# A nanobody against outer membrane porin F

The binder covered an exposed β-strand of outer membrane porin F from Candidatus Venteria ishoeyi, along with a neighbouring helix and loop. All structures and binding changes here were a model's predictions, not observations.

Target: MKLDELANVFTKYPENIITLEGHTDSDGSDAYNQKLSEQRAAAIERYLRHKNLNIARLTSVGYGESHPIASNATASGKAQNRRVEIKISVDPKRVPQTGVPQGTPYN

Starting nanobody: QVQLQESGGGLVQAGGSLRLSCAASGSLLSLYNTDWDRQAPGKQRELVATIKKDGSTYYADSVKGRFTISRDNAKNTVYLQMNSLKPEDTAVYYCNATDNFLEGLNLAYWGQGTQVTVSS

Structure prediction before any mutation:
């Protein structure tokens, strides 16, 4: 399954920081949407950890309706806002420190 | 997995201009929605501009009319042209490439960021 493949990718790149960000559209109360967004992100986190317990840099947060990526005035925009984003970034502190200069040779 | 490298940041006087670049490898940016986000110290990250797969664009109100996002598919690069810069534009600017991985689940690959500092 695609999520299983993603879990494997996360173990291959331990320098990655992975944040699961939950989001909602603007329907419903702010409090309800905050809880819903947290629950969505946590469900994905639980699944990934069940598949691979060694994912070291995985966290989840909810943003409720506060971070739209599309208009909440349309059904299509609301559908895009109802999402979990898997944010993948590189932790600069996890760059190898074995005395190799910046710009490590690739030959 | 797509990898992103931002460049073009630096120190600039208010009223000046900078052009940020987001060069991609490992995949084509034309397959992703590409965003520029920014985060100033102690502040919440905000979406600045997006260019979608189909070429349509979106801008935050705070930058509309001053910033322009564009994509050069031949160079596999997305740009952010920043004009009429203000001190409040000072932030680390991040490029990210987003795709729908599953219904309701997006995958976003983020670069390391480039610092933009606007002096008064």
């Amino acid at each position: 399954m695609k999520l299983d493949e993603l879990a494997n990718v996360f173990t291959k790149y331990p320098e990655n920081i992975i944040t699961l960000e939950g989001h909602t559209d603007s329907d419903g109360s702010d409090a309800y949407n905050q809880k819903l967004s947290e629950q969505r992100a946590a469900a994905i986190e639980r699944y990934l950890r069940h598949k691979n317990l060694n994912i070291a840099r995985l966290t989840s947060v909810g943003y409720g309706e506060s971070h739209p990526i599309a208009s909440n005035a349309t059904a299509s925009g609301k559908a895009q806002n109802r999402r979990v984003e898997i944010k993948i970034s590189v932790d600069p502190k996890r760059v190898p420190q074995t005395g190799v200069p910046q710009g490590t040779p690739y030959n | 997995q797509v990898q992103l490298q931002e460049s073009g940041g630096g120190l600039v006087q208010a009223g000046g201009s900078l052009r940020l670049s987001c060069a991609a490898s490992g995949s084509l940016l034309s397959l992703y929605n590409t965003d520029w986000d920014r985060q100033a110290p102690g502040k919440q990250r905000e979406l600045v501009a997006t260019i979608k797969k189909d070429g349509s664009t979106y801008y935050a109100d705070s930058v509309k009319g001053r910033f322009t996002i564009s994509r050069d598919n031949a160079k596999n690069t997305v740009y952010l042209q920043m004009n009429s810069l203000k001190p409040e534009d000072t932030a680390v600017y991040y490029c990210n490439a987003t795709d729908n991985f599953l219904e309701g689940l997006n995958l976003a690959y983020w670069g390391q960021g480039t610092q933009v500092t606007v002096s008064s």

Numbering is sequential along each chain, not an antibody scheme. The binder's CDR3 and the adjoining Trp110 paired backbones with target Val84, Ile86 and Ile88, while binder Phe101 and Leu102 lay against the N-terminal helix. Framework Arg45 formed a salt bridge with target Glu21.

## Aspartate 35 to tyrosine

Binder Asp35, in CDR1, had no lasting target contact. Predicted affinity rose with tyrosine, and this mutant became the running best. Tyr35 only grazed target Ile69, while binder Arg45 gained packing and a backbone hydrogen bond with target His67. Losing the charge may have mattered more than gaining the ring.

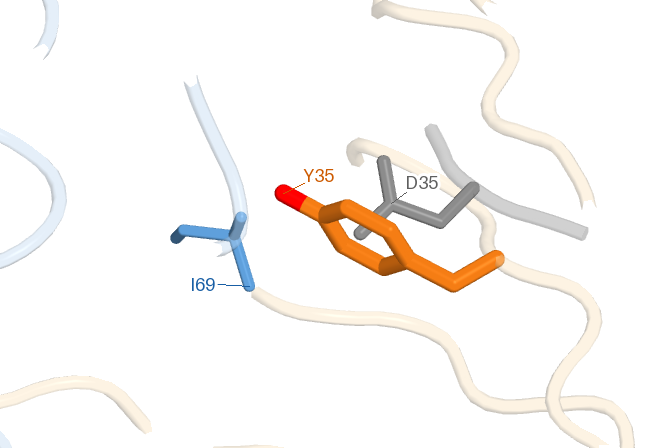
Aspartate 35 to tyrosine near target Ile69, with the old side chain gray, the new one orange and target residues blue. The close-ups each come from a single predicted structure, whose polar contacts are dashed; only those that persist from model to model count as bonds in the text.

## Leucine 105 to histidine

Binder Leu105, in CDR3, packed against target Val84 and Ile86. Modelled binding with histidine trailed the running best by far. No reliable pose emerged; a polar ring probably suited this hydrophobic patch poorly.

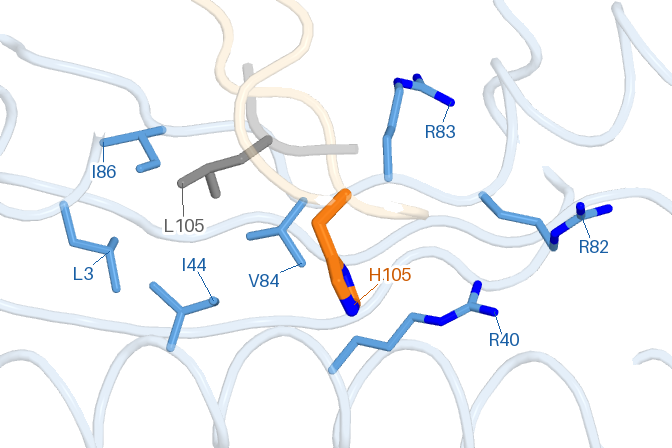
Leucine 105 to histidine near target Val84 and Ile86.

## Leucine 105 to glutamate

The same leucine, against target Val84 and Ile86, was swapped for glutamate. Set against the running best, its computed binding was far inferior. The pose was again uncertain, and burying a charge among nonpolar side chains was the likely cost.

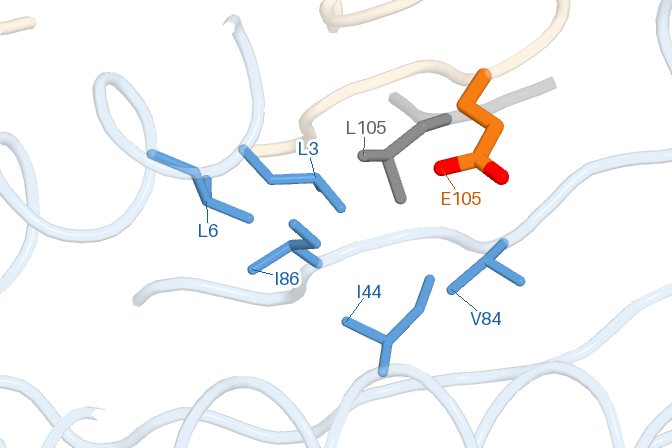
Leucine 105 to glutamate, overlaid on the earlier pose, near target Val84 and Ile86.

## Glycine 104 to valine

Binder Gly104 hydrogen-bonded backbone to backbone with target Val84. The prediction for valine versus the running best read: much worse. The model could not place this mutant confidently. A branched side chain may have lacked room, or disfavored a backbone shape open to glycine.

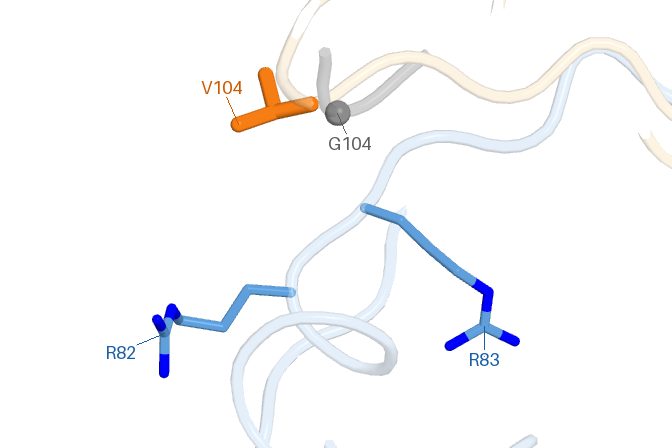
Glycine 104 to valine near target Arg82 and Arg83.

## Tyrosine 109 to valine

Binder Tyr109, at the end of CDR3, rested on target Ile88. With valine in place, the binder was predicted to underperform the running best. Val109 still touched Ile88, but presumably covered it less well than the broad ring had.

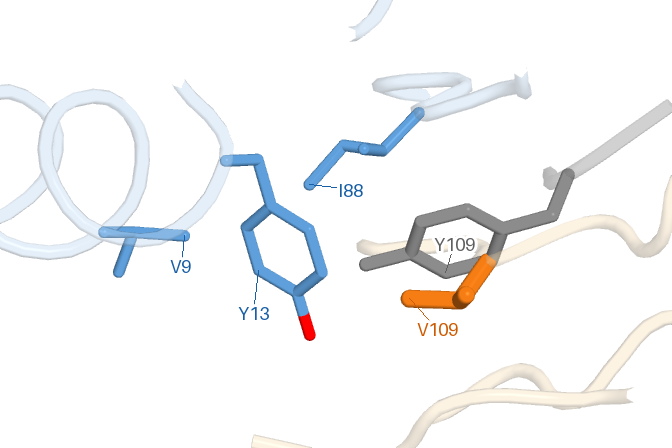
Tyrosine 109 to valine near target Val9, Tyr13 and Ile88.

## Alanine 108 to serine

Binder Ala108 paired its backbone with target Ile86 and Ile88. Predicted affinity rose with serine, and the swap was carried forward. Ser108 kept the same bonds, so its contacts did not explain the gain. A small hydroxyl may have suited the strand's polar face, which bears target Glu85 and Lys87.

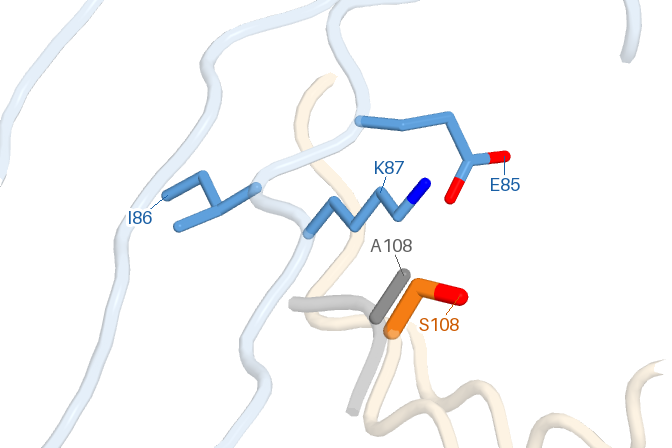
Alanine 108 to serine near target Glu85, Ile86 and Lys87.

## Serine 108 to aspartate

The binder's new Ser108, backbone-paired with target Ile86 and Ile88, was changed to aspartate. Modelled binding fell far behind that of the running best. No dependable pose was found. Extra bulk, and repulsion from target Glu85, were plausible causes.

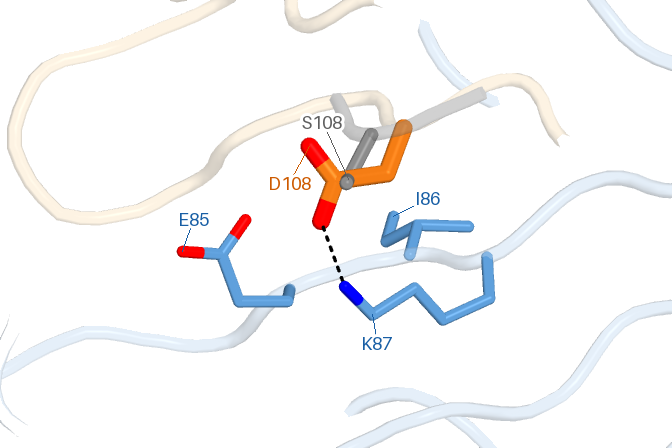
Serine 108 to aspartate near target Glu85, Ile86 and Lys87.

## Tyrosine 109 to isoleucine

Binder Tyr109, lying on target Ile88, was next replaced by isoleucine. Against the running best, computed binding was inferior. The pose moved, and Ile109 met target Tyr13 instead. Together with valine, this suggested that hydrophobicity alone could not replace the ring.

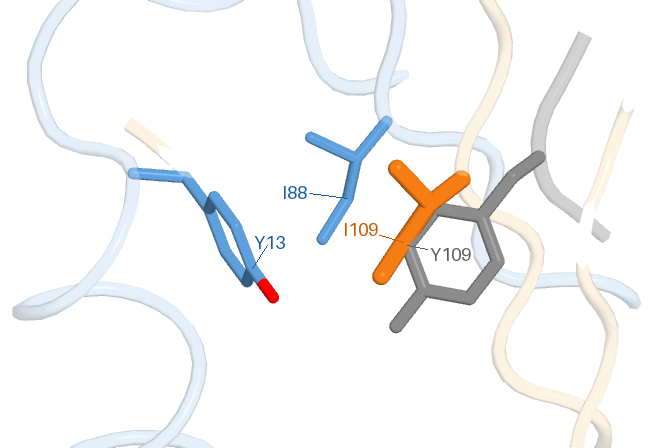
Tyrosine 109 to isoleucine near target Tyr13 and Ile88.

## Serine 108 to asparagine

Asparagine replaced binder Ser108 in the pairing with target Ile86 and Ile88. The predicted verdict against the running best: much worse. Yet Asn108 kept the backbone bonds, and both packed against and hydrogen-bonded to target Glu85. These contacts left the loss unexplained, though a neutral residue faring like aspartate pointed to size or backbone preference rather than charge alone.

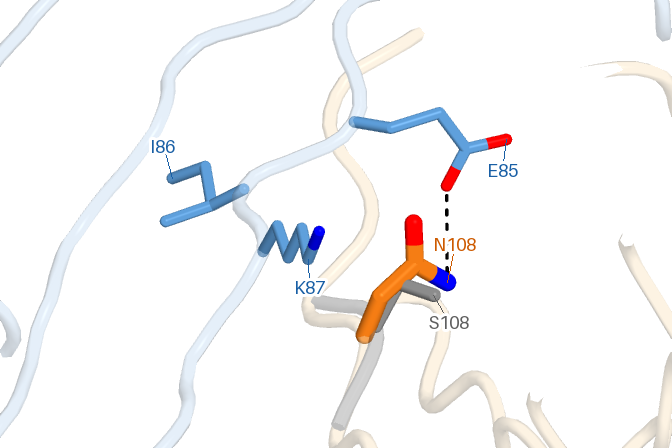
Serine 108 to asparagine near target Glu85, Ile86 and Lys87.

## Leucine 107 to tryptophan

In the running best, binder Leu107 sat against target Ile86 and Ile88. With tryptophan there, the mutant was expected to bind less well. Trp107 reached target Glu5, Leu6 and Val9 and kept Ile88, but left Ile86. The pose shifted and binder Leu102 lost target Lys2, suggesting that the large ring displaced the loop.

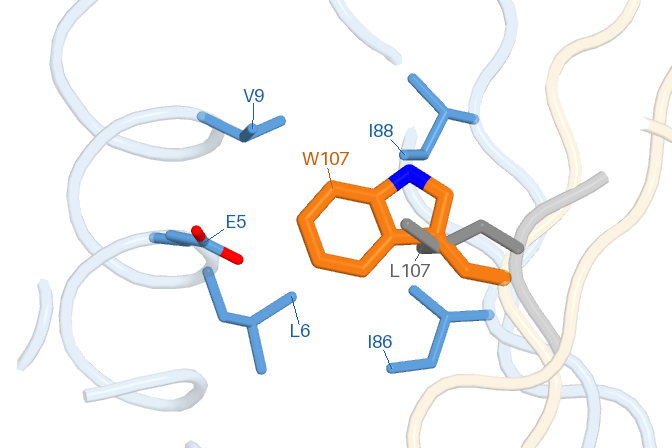
Leucine 107 to tryptophan near target Glu5, Leu6, Val9, Ile86 and Ile88.

## Tyrosine 35 to threonine

Binder Tyr35 only brushed target Ile69. With threonine, predicted affinity stayed about level, and tyrosine was retained. Thr35 made no persistent contact and the pose shifted. The ring seemed dispensable, consistent with the earlier gain coming from removal of aspartate.

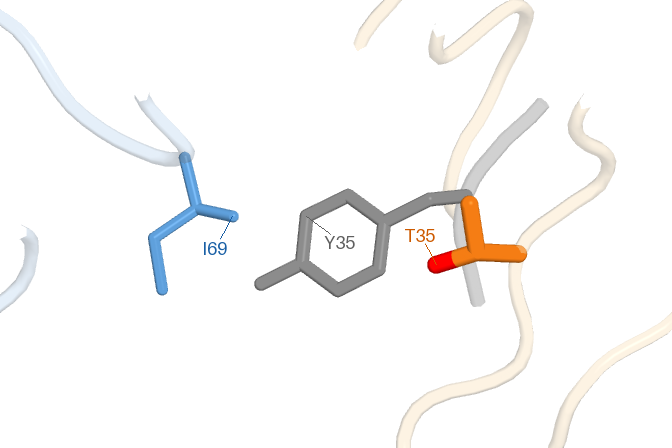
Tyrosine 35 to threonine near target Ile69.

## Asparagine 106 to methionine

Binder Asn106 paired its backbone with target Val84 and Ile86, and packed and hydrogen-bonded with Glu85. Modelled binding with methionine trailed the running best. Met106 kept the pairing but lay against target Ile69 and Arg83, while binder Ser108 took up Glu85. The new contacts apparently did not make up for the lost amide.

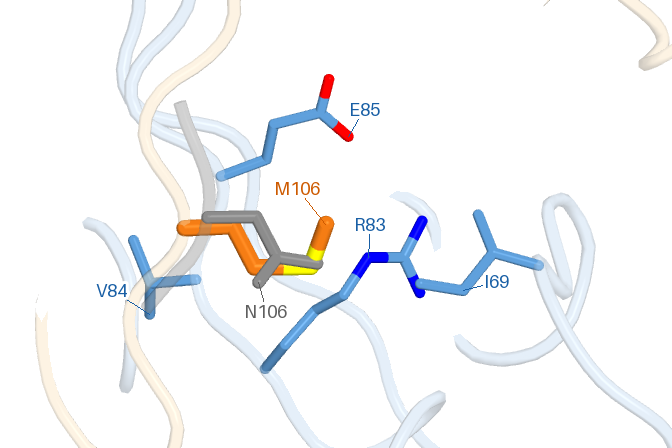
Asparagine 106 to methionine near target Ile69, Arg83 and Glu85.

## Leucine 107 to alanine

Binder Leu107, against target Ile86 and Ile88, was trimmed to alanine. Compared with the running best, computed binding was weaker. Ala107 scarcely reached Ile86, probably leaving underfilled a space that tryptophan had overfilled.

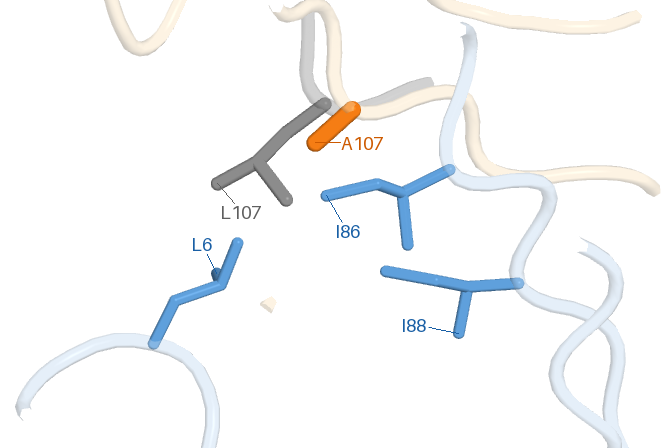
Leucine 107 to alanine near target Leu6, Ile86 and Ile88.

## Aspartate 99 to isoleucine

Binder Asp99, in CDR3, had no consistent contact with the target. The prediction for isoleucine read: better, making it the new running best. Ile99 also stayed clear of the target, so contacts offered no explanation. A change in loop shape or charge was possible.

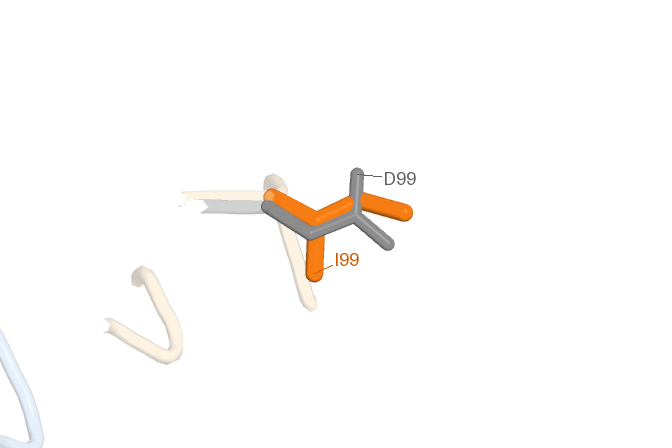
Aspartate 99 to isoleucine, with no target residue close enough to draw.

## Phenylalanine 101 to tyrosine

Binder Phe101 lay against Lys2 and Leu6 of the target helix. With tyrosine in place, the binder was predicted to roughly match the running best, and phenylalanine stayed. Tyr101 kept that packing and added a hydrogen bond to the Lys2 backbone, perhaps merely replacing one to water.

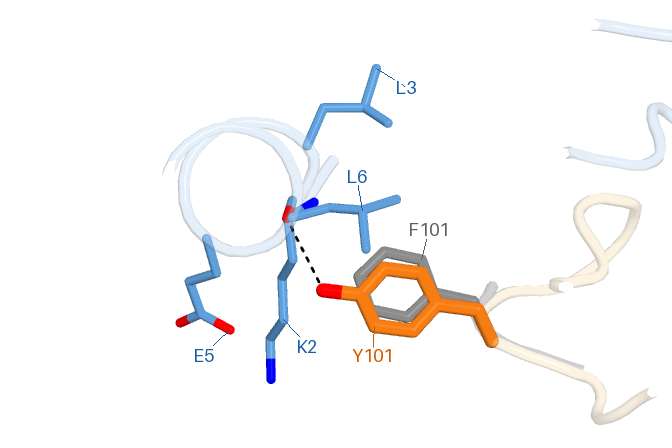
Phenylalanine 101 to tyrosine near target Lys2 and Leu6.

## Leucine 31 to asparagine

Binder Leu31, in CDR1, did not steadily touch the target. With asparagine, predicted affinity stayed about level, and the swap was not kept. Asn31 was equally detached, which likely explained the indifference.

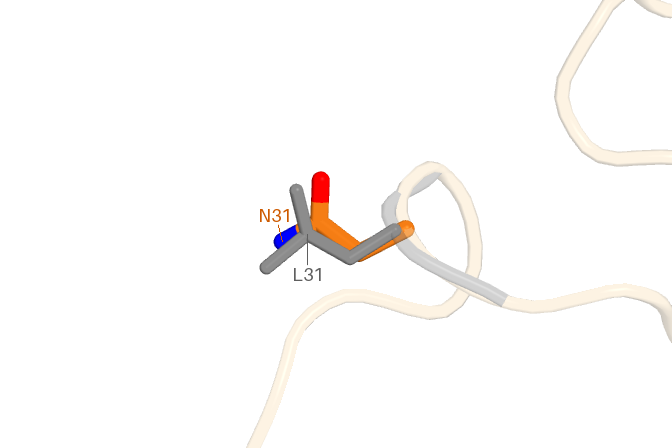
Leucine 31 to asparagine, with no target residue close enough to draw.

## The final design and the target's preferences

The overall best combined aspartate 35 to tyrosine, alanine 108 to serine and aspartate 99 to isoleucine. It was predicted to bind far better than the starting nanobody, with a confidently modelled interface.

Final nanobody: QVQLQESGGGLVQAGGSLRLSCAASGSLLSLYNTYWDRQAPGKQRELVATIKKDGSTYYADSVKGRFTISRDNAKNTVYLQMNSLKPEDTAVYYCNATINFLEGLNLSYWGQGTQVTVSS

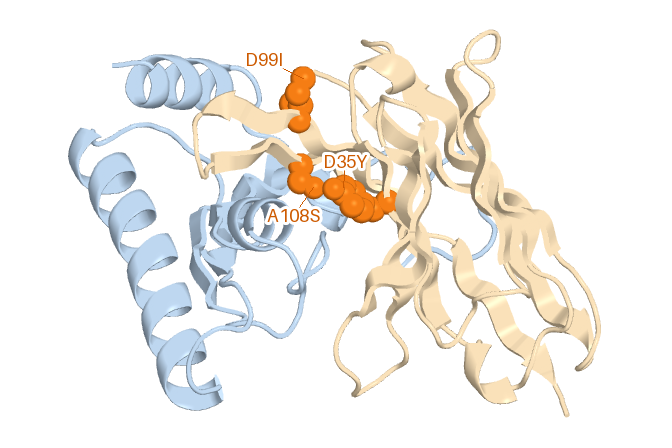
The final complex, with the target pale blue, the binder pale orange and side chains that differ from the start as orange spheres.

The predictions favored a binder that paired its backbone, through positions 104, 106, 108 and 110, with the target strand from Val84 to Ile88. On the strand's hydrophobic face, they favored leucine at binder positions 105 and 107 and tyrosine at 109. On the polar face, they preferred Asn106 beside target Glu85 and a small serine at 108. Glycine was preferred at 104, and either phenylalanine or tyrosine served at 101. Binder Arg45, Leu102 and Trp110 also made contacts but were never varied.

The features to avoid were polar or charged side chains at 105, added bulk at 104 or 108, a much larger or smaller residue at 107, and branched aliphatic residues at 109. Away from the main contacts, the predictions also favored replacing the aspartates at 35 and 99 with uncharged residues.